User: I want to learn what makes an antibody better against this target, the protease stability complex PrcB-like protein from Orenia. Here are the sequences, with residues numbered sequentially along each chain.
Target: MKSKITLMLLLFLLLTGCNQNLLQEGELLYKNTEDLKGEWQESNYPEDSRFVLIDDKNLDQFQEELRGVKGLRLDDQLAIYITLGERPSGGYGIQIKQVRKKDNKLLVVVKAVGPEPTDVVTQIITYPYDIVKLPLEELGKIKKVIFISEKGNKLREKNL
Starting antibody, heavy then light: VH: EVQLLESGPGLVKPSQTLSLTCTVSGGSDEKNPYALSWIRQHPGKGLEWIGYIYYSGSTEYNPSLKSRVAMSVDTSKNQFSLTLSSVTAADTAVYYCARLDDDDDILDIWGQGTLVTVSS VL: DIQMTQSPSSLSASVGDRVTIACRASQSVFSDLNWYQQKPGKAPKLLIYAASNLQSGVPSRFSGSGSGTDFTLTISSVRPEDFATYFCQQSLLFPRTFGQGTKVDIK

The two are predicted to dock like this:
């Protein structure tokens, strides 16, 4: 009885949610307390979307782009910056949901949303983004950062 | 060109410690950003990762062997060592050392392998 | 631990045949999957890395595909020197784990 039920549950997980274990693995370093509402309506992120790691060595390259972010200063931190780029209307958003450390990897869960067909949205150009800073001391021997959707799909990876 | 050669005793008695050395030759003037991996292959079976060791001395071990395994490096001799304590017949295998290209996370150069038999 | 399961365990092929070998991971490894070839009495040799990248010096008849949990190694036209055992290996998480191997016999 127990072994048959366990096998059925494992098969179900393999068929419907193949990457759910990875979303729960590792030491939690950051979790967003705000829930971004909605779903991403397209199969792919926009071509001008960006997933970027900012440290002391490349910070100057991003000063103009991040002008509105309180004079970004790292103080021995790594900044994770994500953006959907320019969007034609309101109703778009992107958010870092959580960051976990596992082995030599940093696992960053990302959520993006776009307007549903029935939404009433503003007709202005927007630039949805999010940024999270983590102390370098907490990162340890991280070799790679993997950006993962809430469904467990890999979106991007970056070497450190 | 880089070459790896495993050396050590081919026969070890149960409960003793298995010791192997991997000697790296050629290409040694390059900066050493790479690591070395130990892998073993049981007779007629698949491959088992034992661990990584970096030139810094940092290690990552297979949790299944972590309590019995130790690795070290002598950078002056370009030699890497593996010890496995309290061996049993289950530790009989061909033992390989392989260069880890850490950038691509691949084992790109392998030694020829050395058979270690654990038998009374 | 991420378990890697290969199928078939063995196969026979004639020179010129197209051969496919499957590898399934117990959870997604994205594209962090390597393929190795091992000839009798020899050490493994890297063929494919990151699921689909051909290692330098490997003949173009070898190719890899897949992502997530399901991966395939393909030999487009088997040659006598391809008689070997093939292993997949995931490089996403520790411990690094290998598939059990697929032995290819040439008729």
């Amino acid at each position: 009885m127990k072994s048959k039920i366990t096998l059925m549950l494992l098969l179900f997980l393999l068929l419907t949610g193949c990457n759910q274990n990875l979303l729960q693995e590792g030491e939690l370093l950051y979790k967003n307390t705000e829930d971004l509402k909605g779903e991403w309506q397209e199969s792919n992120y926009p071509e001008d979307s960006r997933f970027v790691l900012i440290d002391d060595k490349n910070l100057d390259q991003f000063q103009e782009e991040l002008r509105g972010v309180k004079g970004l200063r790292l103080d021995d931190q790594l900044a994770i910056y994500i953006t959907l780029g320019e969007r034609p209307s309101g109703g778009y958003g992107i958010q870092i949901k959580q960051v976990r450390k596992k082995d030599n990897k940093l696992l960053v869960v990302v959520k993006a949303v776009g307007p549903e067909p029935t939404d009433v949205v503003t007709q202005i150009i927007t630039y949805p983004y999010d940024i999270v800073k983590l102390p370098l001391e907490e990162l340890g021997k991280i070799k790679k950062v993997i950006f993962i959707s809430e469904k467990g799909n890999k979106l991007r990876e970056k070497n450190l | 060109e880089v070459q790896l050669l495993e050396s050590g005793p081919g026969l070890v008695k149960p409960s003793q410690t298995l010791s192997l050395t991997c000697t790296v030759s050629g290409g040694s003037d390059e900066k050493n950003p790479y690591a070395l991996s130990w892998i073993r292959q049981h007779p007629g079976k698949g491959l088992e990762w034992i661990g990584y060791i970096y030139y810094s001395g940092s290690t990552e071990y297979n949790p299944s062997l972590k309590s019995r395994v130790a690795m070290s490096v002598d950078t002056s001799k370009n030699q890497f060592s593996l010890t496995l304590s309290s061996v049993t017949a289950a530790d009989t295998a061909v033992y390989y050392c392989a260069r880890l290209d850490d950038d691509d996370d691949i084992l790109d150069i392998w030694g020829q392998g050395t058979l270690v038999t654990v038998s009374s | 631990d991420i378990q890697m399961t290969q199928s078939p365990s063995s196969l026979s092929a004639s020179v010129g045949d197209r051969v496919t070998i499957a590898c399934r991971a117990s959870q997604s490894v994205f594209s962090d999957l390597n393929w190795y070839q091992q000839k009798p009495g020899k050490a493994p040799k890297l063929l494919i890395y990151a699921a689909s990248n051909l290692q330098s010096g490997v003949p173009s008849r070898f190719s890899g595909s897949g992502s997530g949990t399901d991966f395939t190694l393909t030999i487009s036209s088997v040659r006598p020197e391809d008689f070997a055992t093939y292993f997949c290996q995931q490089s996403l998480l520790f411990p690094r784990t290998f598939g059990q191997g697929t032995k290819v016999d040439i008729k």
How does the starting design sit?

Expert: In the model, both chains reach a surface rich in lysines. On the heavy side, CDR-H3 supplies acids: D102 and D105 form salt bridges with the target's K143, and D102 also makes a backbone H-bond to it. On the light side, F30 in CDR-L1 rests against a greasy patch of the target, L22, I146 and I148, plus K154. S28 H-bonds to the target's N19. In CDR-L3, L92 covers L22 and makes a backbone H-bond to K105, while F94 lies against D103 and N104 with a backbone H-bond to D103. Two spots look awkward: light D32 is near the target's E157, and light R96 is near K105, like charges in both cases. All of this, including how each variant fares, is computed from modelled structures; no binding has been tested in the lab.

User: Start with heavy Y54E, in CDR-H2. How does that variant do?

Expert: It scores above the starting design, so Y54E is carried forward. Y54 has no steady contact with the target, whereas E54 forms a salt bridge with K143. The likely reason is charge: an acid suits a lysine better than an idle tyrosine does. Other contacts shift too. Heavy D105 now pairs with K105, and light S91 gains a backbone H-bond to K105, while D102 loses its salt bridge with K143 and S28 its H-bond to N19.

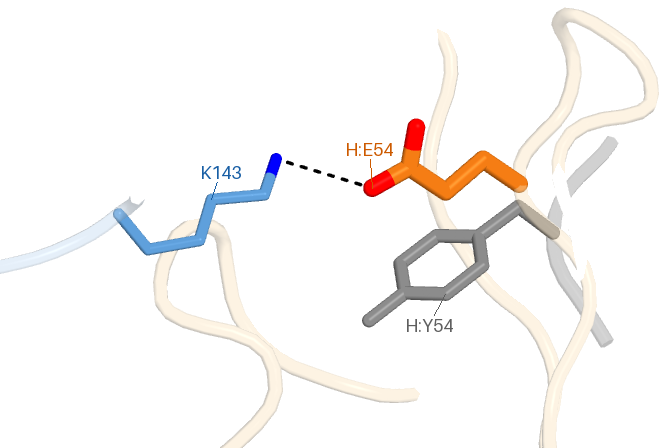
Heavy Y54E beside the target's K143, with the old side chain in gray, the new one in orange and the target in blue. Throughout, dashed lines are the polar contacts of just the one model drawn; a bond that most other predictions lack is treated as absent in the text.

User: Next, heavy Y52H + light R96H, one mutation in CDR-H2 and one in CDR-L3?

Expert: This variant scores level with the working design, so neither mutation is kept. Y52 makes only slight contact with the target's N104, and H52 makes none that lasts. R96 sits near K105, positive beside positive, and H96 no longer does. Easing that repulsion might be expected to help, but the backbone H-bond from light S91 to K105 disappears as well, which may cancel any benefit. With two mutations together, their separate effects stay hidden.

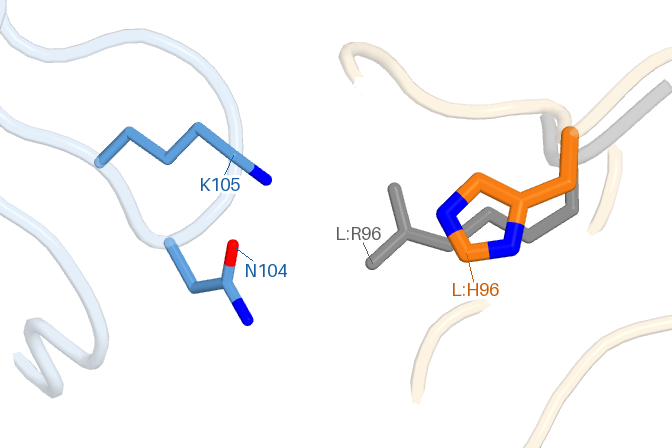
Light R96H, shown with the target's N104 and K105.

User: What about light F30Q, in CDR-L1?

Expert: It scores far below the working design and is dropped. F30 covers L22, I146, I148 and K154. With Q30, the prediction offers no binding position to trust, so there are no new contacts to read. As a single mutation, it does speak for this position: a polar amide is probably a poor substitute for an aromatic ring against leucine and isoleucine.

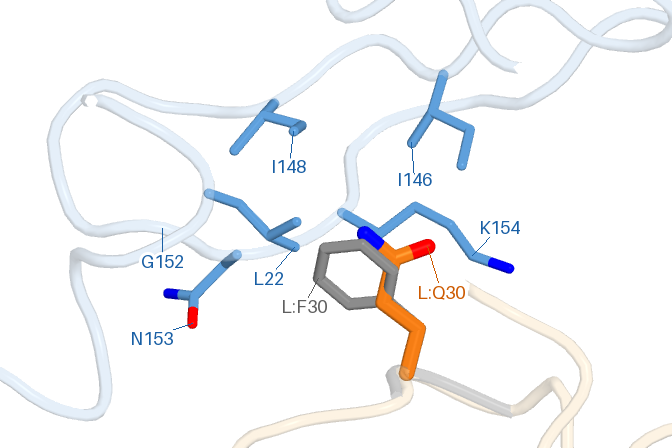
Light F30Q laid onto the earlier design's pose, with the target's L22, I146, I148, G152, N153 and K154.

User: Then heavy D103N + light S31D, in CDR-H3 and CDR-L1?

Expert: The pair scores above the working design, and both mutations are carried forward. Heavy D103 only grazes N104, K143, K144 and N159; N103 forms an H-bond to N159. Light S31 has a slight contact with K154, which D31 turns into a salt bridge, although D31 also lies near the like-charged E157. Light D32 picks up a salt bridge with K144. The new polar and charged pairings plausibly account for the gain, but the variant can't say which mutation matters more.

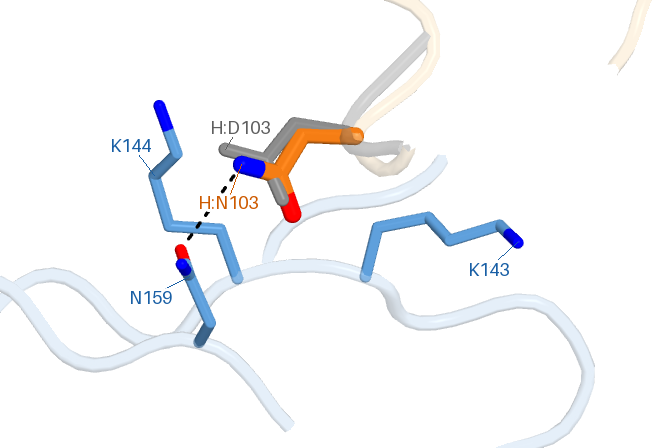
Heavy D103N near the target's K143, K144 and N159, with the old binder laid onto the new pose.

User: Now light F94S, in CDR-L3?

Expert: That one scores far below the working design, so F94 stays. F94 lies against D103 and N104 and makes a backbone H-bond to D103. Once it is serine, the modelled complex has no reliable arrangement. The mutation stands alone, so the loss belongs to this position, and the missing bulk of the aromatic ring is the likeliest cause.

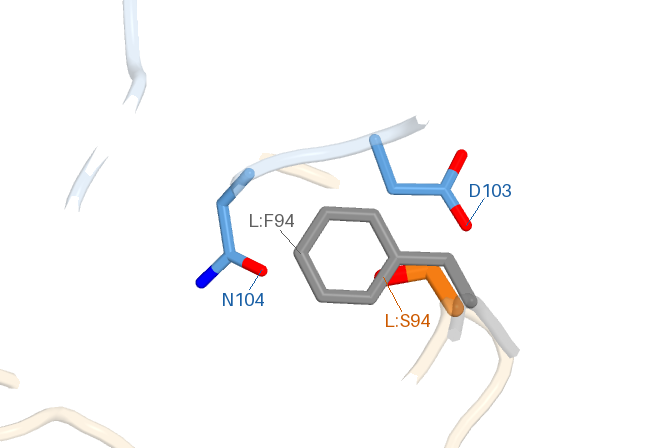
Light F94S laid onto the earlier design's pose, beside the target's D103 and N104.

User: Consider heavy Y52E + light L92I, in CDR-H2 and CDR-L3.

Expert: It scores below the working design, and neither mutation is kept. Y52's slight contact with N104 is lost, and E52 finds no steady partner. I92 keeps the backbone H-bond to K105 but no longer covers L22. Elsewhere, heavy D105 loses its salt bridge with K105. The lost contacts fit the lower score, though the pairing leaves open which mutation is responsible.

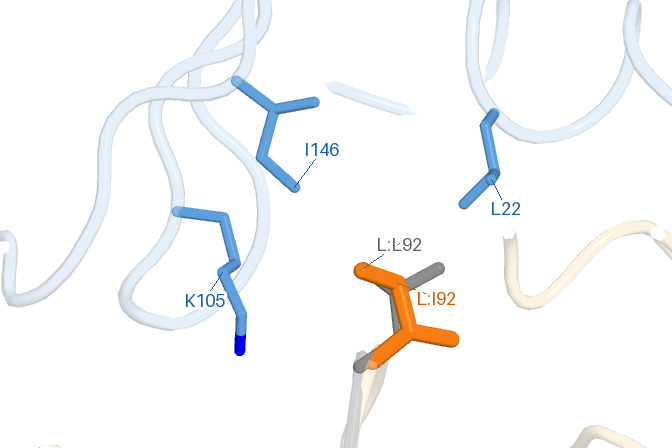
Light L92I with the target's L22, K105 and I146.

User: And heavy S58G + light S28R, in CDR-H2 and CDR-L1?

Expert: The variant scores far below the working design and goes no further. What it replaces looks minor: S58 makes a slight contact with K141, and S28 slight ones with N19 and L22. The model can't place the changed antibody with confidence. Those small contacts don't explain so large a drop, and the two mutations can't be told apart.

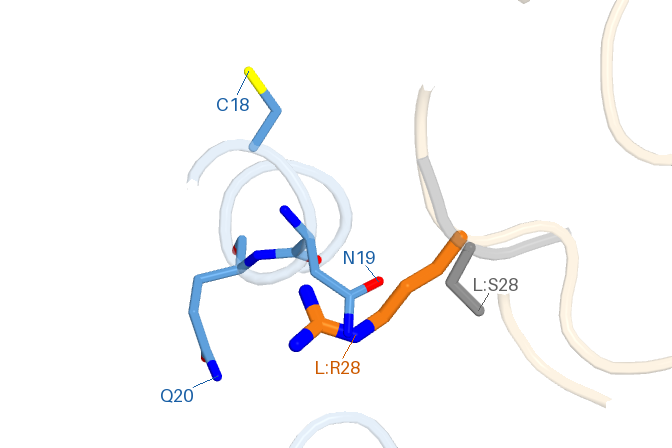
Light S28R laid onto the earlier design's pose, near the target's C18, N19 and Q20.

User: How about heavy E60Q + light L92Y, again CDR-H2 and CDR-L3?

Expert: It scores far below the working design; E60 and L92 both remain. E60 holds a salt bridge with K141, and glutamine, being neutral, can't replace it. L92 covers L22 and makes a backbone H-bond to K105, in a place where tyrosine is larger and more polar. Either change could be harmful, but no dependable pose comes out, and this variant can't divide the blame.

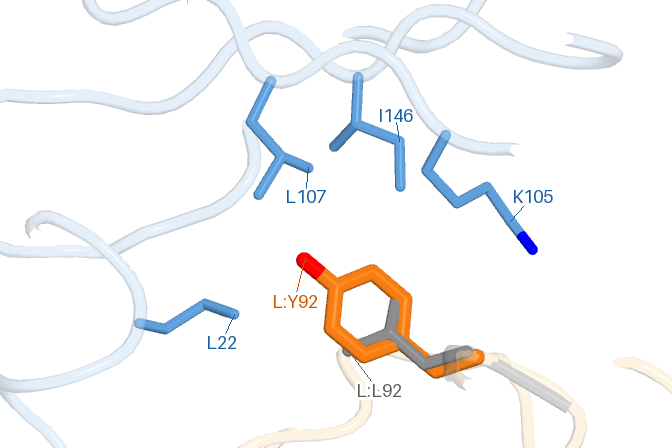
Light L92Y laid onto the earlier design's pose, with the target's L22, K105, L107 and I146.

User: Light S91Y, in CDR-L3?

Expert: This variant scores below the working design, so S91 is retained. S91's contribution is a backbone H-bond to K105. Y91 loses it and only brushes K105 and K144. Neighbouring L92 now leans on K105, but heavy D105 gives up its salt bridge with that same lysine. Tyrosine's extra size probably disturbs a spot where a small residue fits.

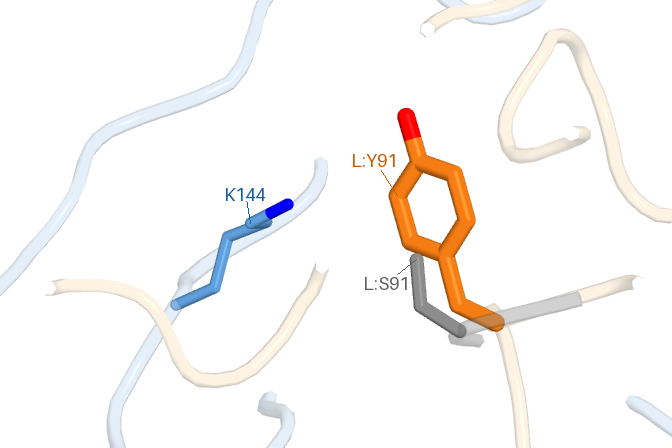
Light S91Y beside the target's K144.

User: What does heavy E60M do, in CDR-H2?

Expert: It scores far below the working design, and E60 stays once more. Here the position is tested alone. E60 has its salt bridge with K141; methionine carries no charge to offer the lysine, and the prediction finds no convincing pose. Losing the acid is the simplest explanation. It makes E60Q a plausible culprit in the earlier pair, without proving it.

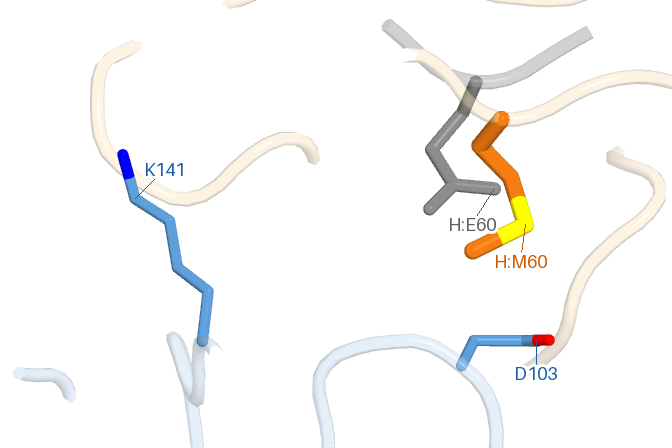
Heavy E60M with the target's D103 and K141.

User: Next, light F30L + light F94S, in CDR-L1 and CDR-L3?

Expert: The pair scores far below the working design, and both phenylalanines remain. F30 is the ring over L22, I146, I148 and K154, and F94 the one against D103 and N104. No trustworthy pose is left to show what the replacements do. F94S alone already scores far below, so it may be enough to explain this result. Whether leucine could serve at position 30 remains unknown.

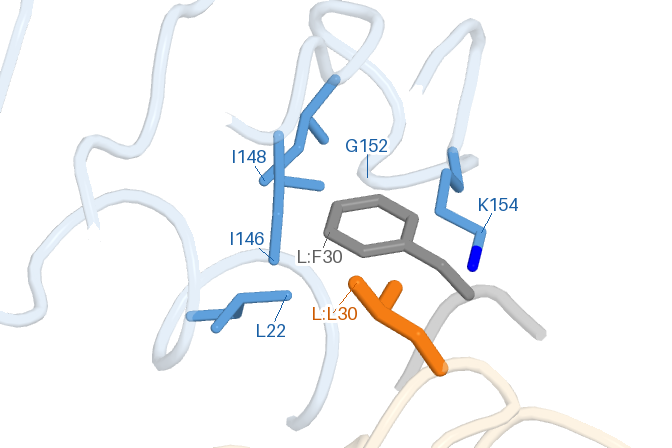
Light F30L with the target's L22, I146, I148, G152 and K154.

User: And heavy T59E + light D31E, in CDR-H2 and CDR-L1?

Expert: It scores level with the working design, so T59 and D31 are left as they are. E59 keeps the backbone H-bond to K141 that T59 makes, but its acid adds no salt bridge. E31 keeps D31's salt bridge with K154 and is no longer close to E157. Against that, heavy N103 loses its H-bond to N159. Keeping the main contacts at both positions probably explains why so little changes.

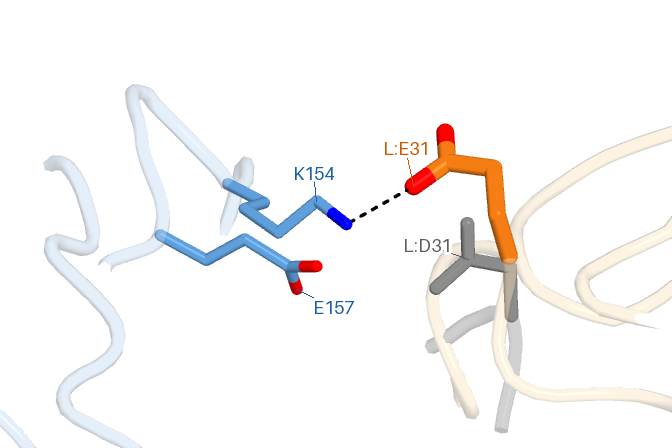
Light D31E between the target's K154 and E157.

User: Heavy D104S + heavy D105F, both in CDR-H3?

Expert: They score far below the working design, and both aspartates stay. D104 forms a salt bridge with K143, and D105 pairs with K105 and K144. Serine and phenylalanine have no negative charge to give those lysines, which likely underlies the drop. The modelled complex no longer holds a definite position, and the variant doesn't show which aspartate counts for more.

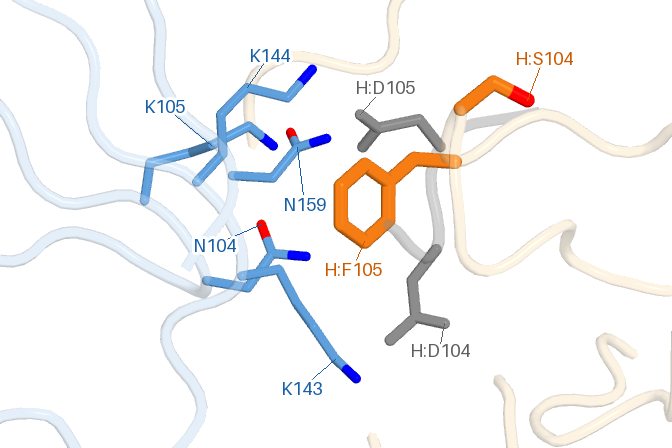
Heavy D104S and D105F laid onto the earlier design's pose, with the target's N104, K105, K143, K144 and N159.

User: Then heavy D102F + light L93W, in CDR-H3 and CDR-L3?

Expert: This variant scores above the working design, and both mutations are carried forward. Heavy D102 has only a slight contact with K143 by this stage, while F102 lies firmly against it. Light L93 touches K102; W93 spreads over K102, D103, K105 and L107. Heavy Y52 also gains an H-bond to N104, and N103 a backbone H-bond to K144. There are costs: D104 loses its salt bridge with K143, S91 its backbone H-bond to K105, and light D32 swaps K144 for K154. Broader aromatic contact is a reasonable explanation, shared between two mutations that aren't tested apart.

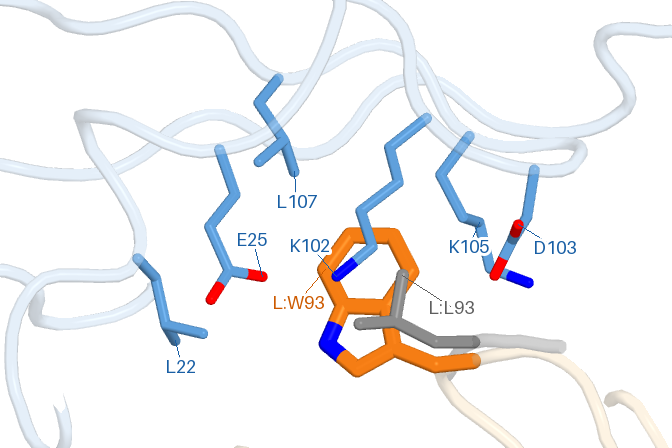
Light L93W with the target's L22, E25, K102, D103, K105 and L107.

User: And light D32F + light L92R, in CDR-L1 and CDR-L3?

Expert: It scores far below the working design, so D32 and L92 stay. D32 forms a salt bridge with K154, despite lying near E157, and phenylalanine can't make one. L92 now has only slight contacts with K105 and I146, and arginine would bring positive charge towards a lysine. Either could hurt, but the model yields no secure pose and the two aren't separated.

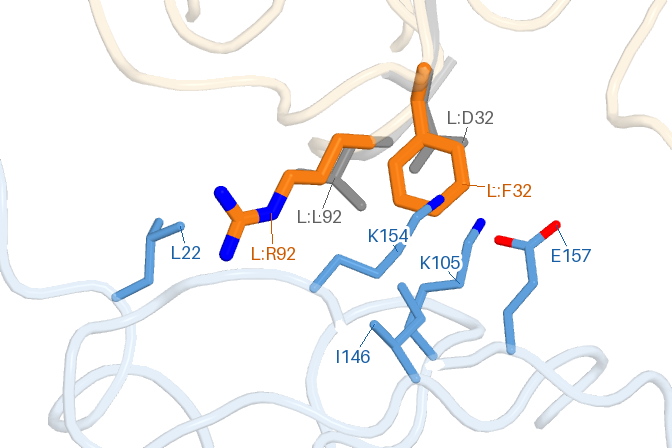
Light D32F and L92R laid onto the earlier design's pose, with the target's L22, K105, I146, K154 and E157.

User: Which design comes out best overall, and what does this target want from a binder?

Expert: The best is the working design as it now stands, with heavy Y54E, D102F and D103N plus light S31D and L93W. It scores far above the starting design, and its interface is predicted with confidence.
Best design, heavy then light: VH: EVQLLESGPGLVKPSQTLSLTCTVSGGSDEKNPYALSWIRQHPGKGLEWIGYIEYSGSTEYNPSLKSRVAMSVDTSKNQFSLTLSSVTAADTAVYYCARLDFNDDILDIWGQGTLVTVSS VL: DIQMTQSPSSLSASVGDRVTIACRASQSVFDDLNWYQQKPGKAPKLLIYAASNLQSGVPSRFSGSGSGTDFTLTISSVRPEDFATYFCQQSLWFPRTFGQGTKVDIK

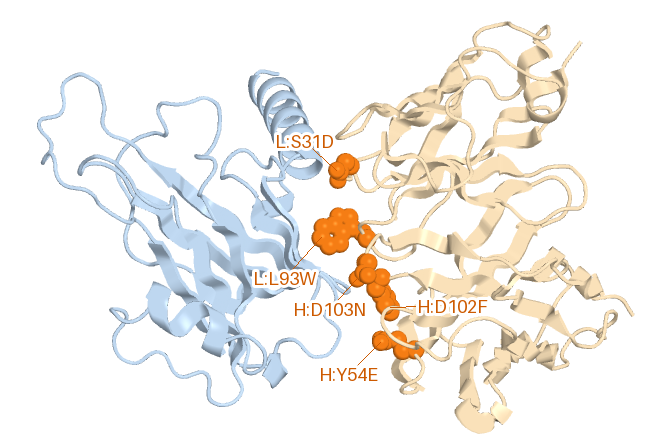
The whole complex, target in pale blue and binder in pale orange, with the side chains that differ from the start as orange spheres.

The predictions favor acids where the target shows lysines. Heavy E60 against K141 has the firmest support, since E60M fails alone. Heavy E54 against K143 also helps as a single mutation. Heavy D105 and light D31 and D32 form salt bridges too, but they are tested only in pairs; at position 31, glutamate seems to serve as well as aspartate.

They also favor aromatic rings at two light-chain positions: F30 over the patch of L22, I146 and I148, and F94 against D103 and N104. Polar replacements there, glutamine and serine, each score far below. Heavy F102 and light W93 add aromatic contact with the lysine-rich surface, with their credit shared. Heavy N103, an uncharged polar residue, H-bonds to N159, though its benefit is likewise not isolated.

What to avoid is giving up the acid at heavy 60, the ring at light 30 or 94, or the small residue at light 91. Light L92 is best left alone, with some doubt: isoleucine, tyrosine and arginine all appear in variants that score lower, but always beside a second mutation. An extra acid is no guarantee either, as heavy E52 and E59 find no lysine to pair with.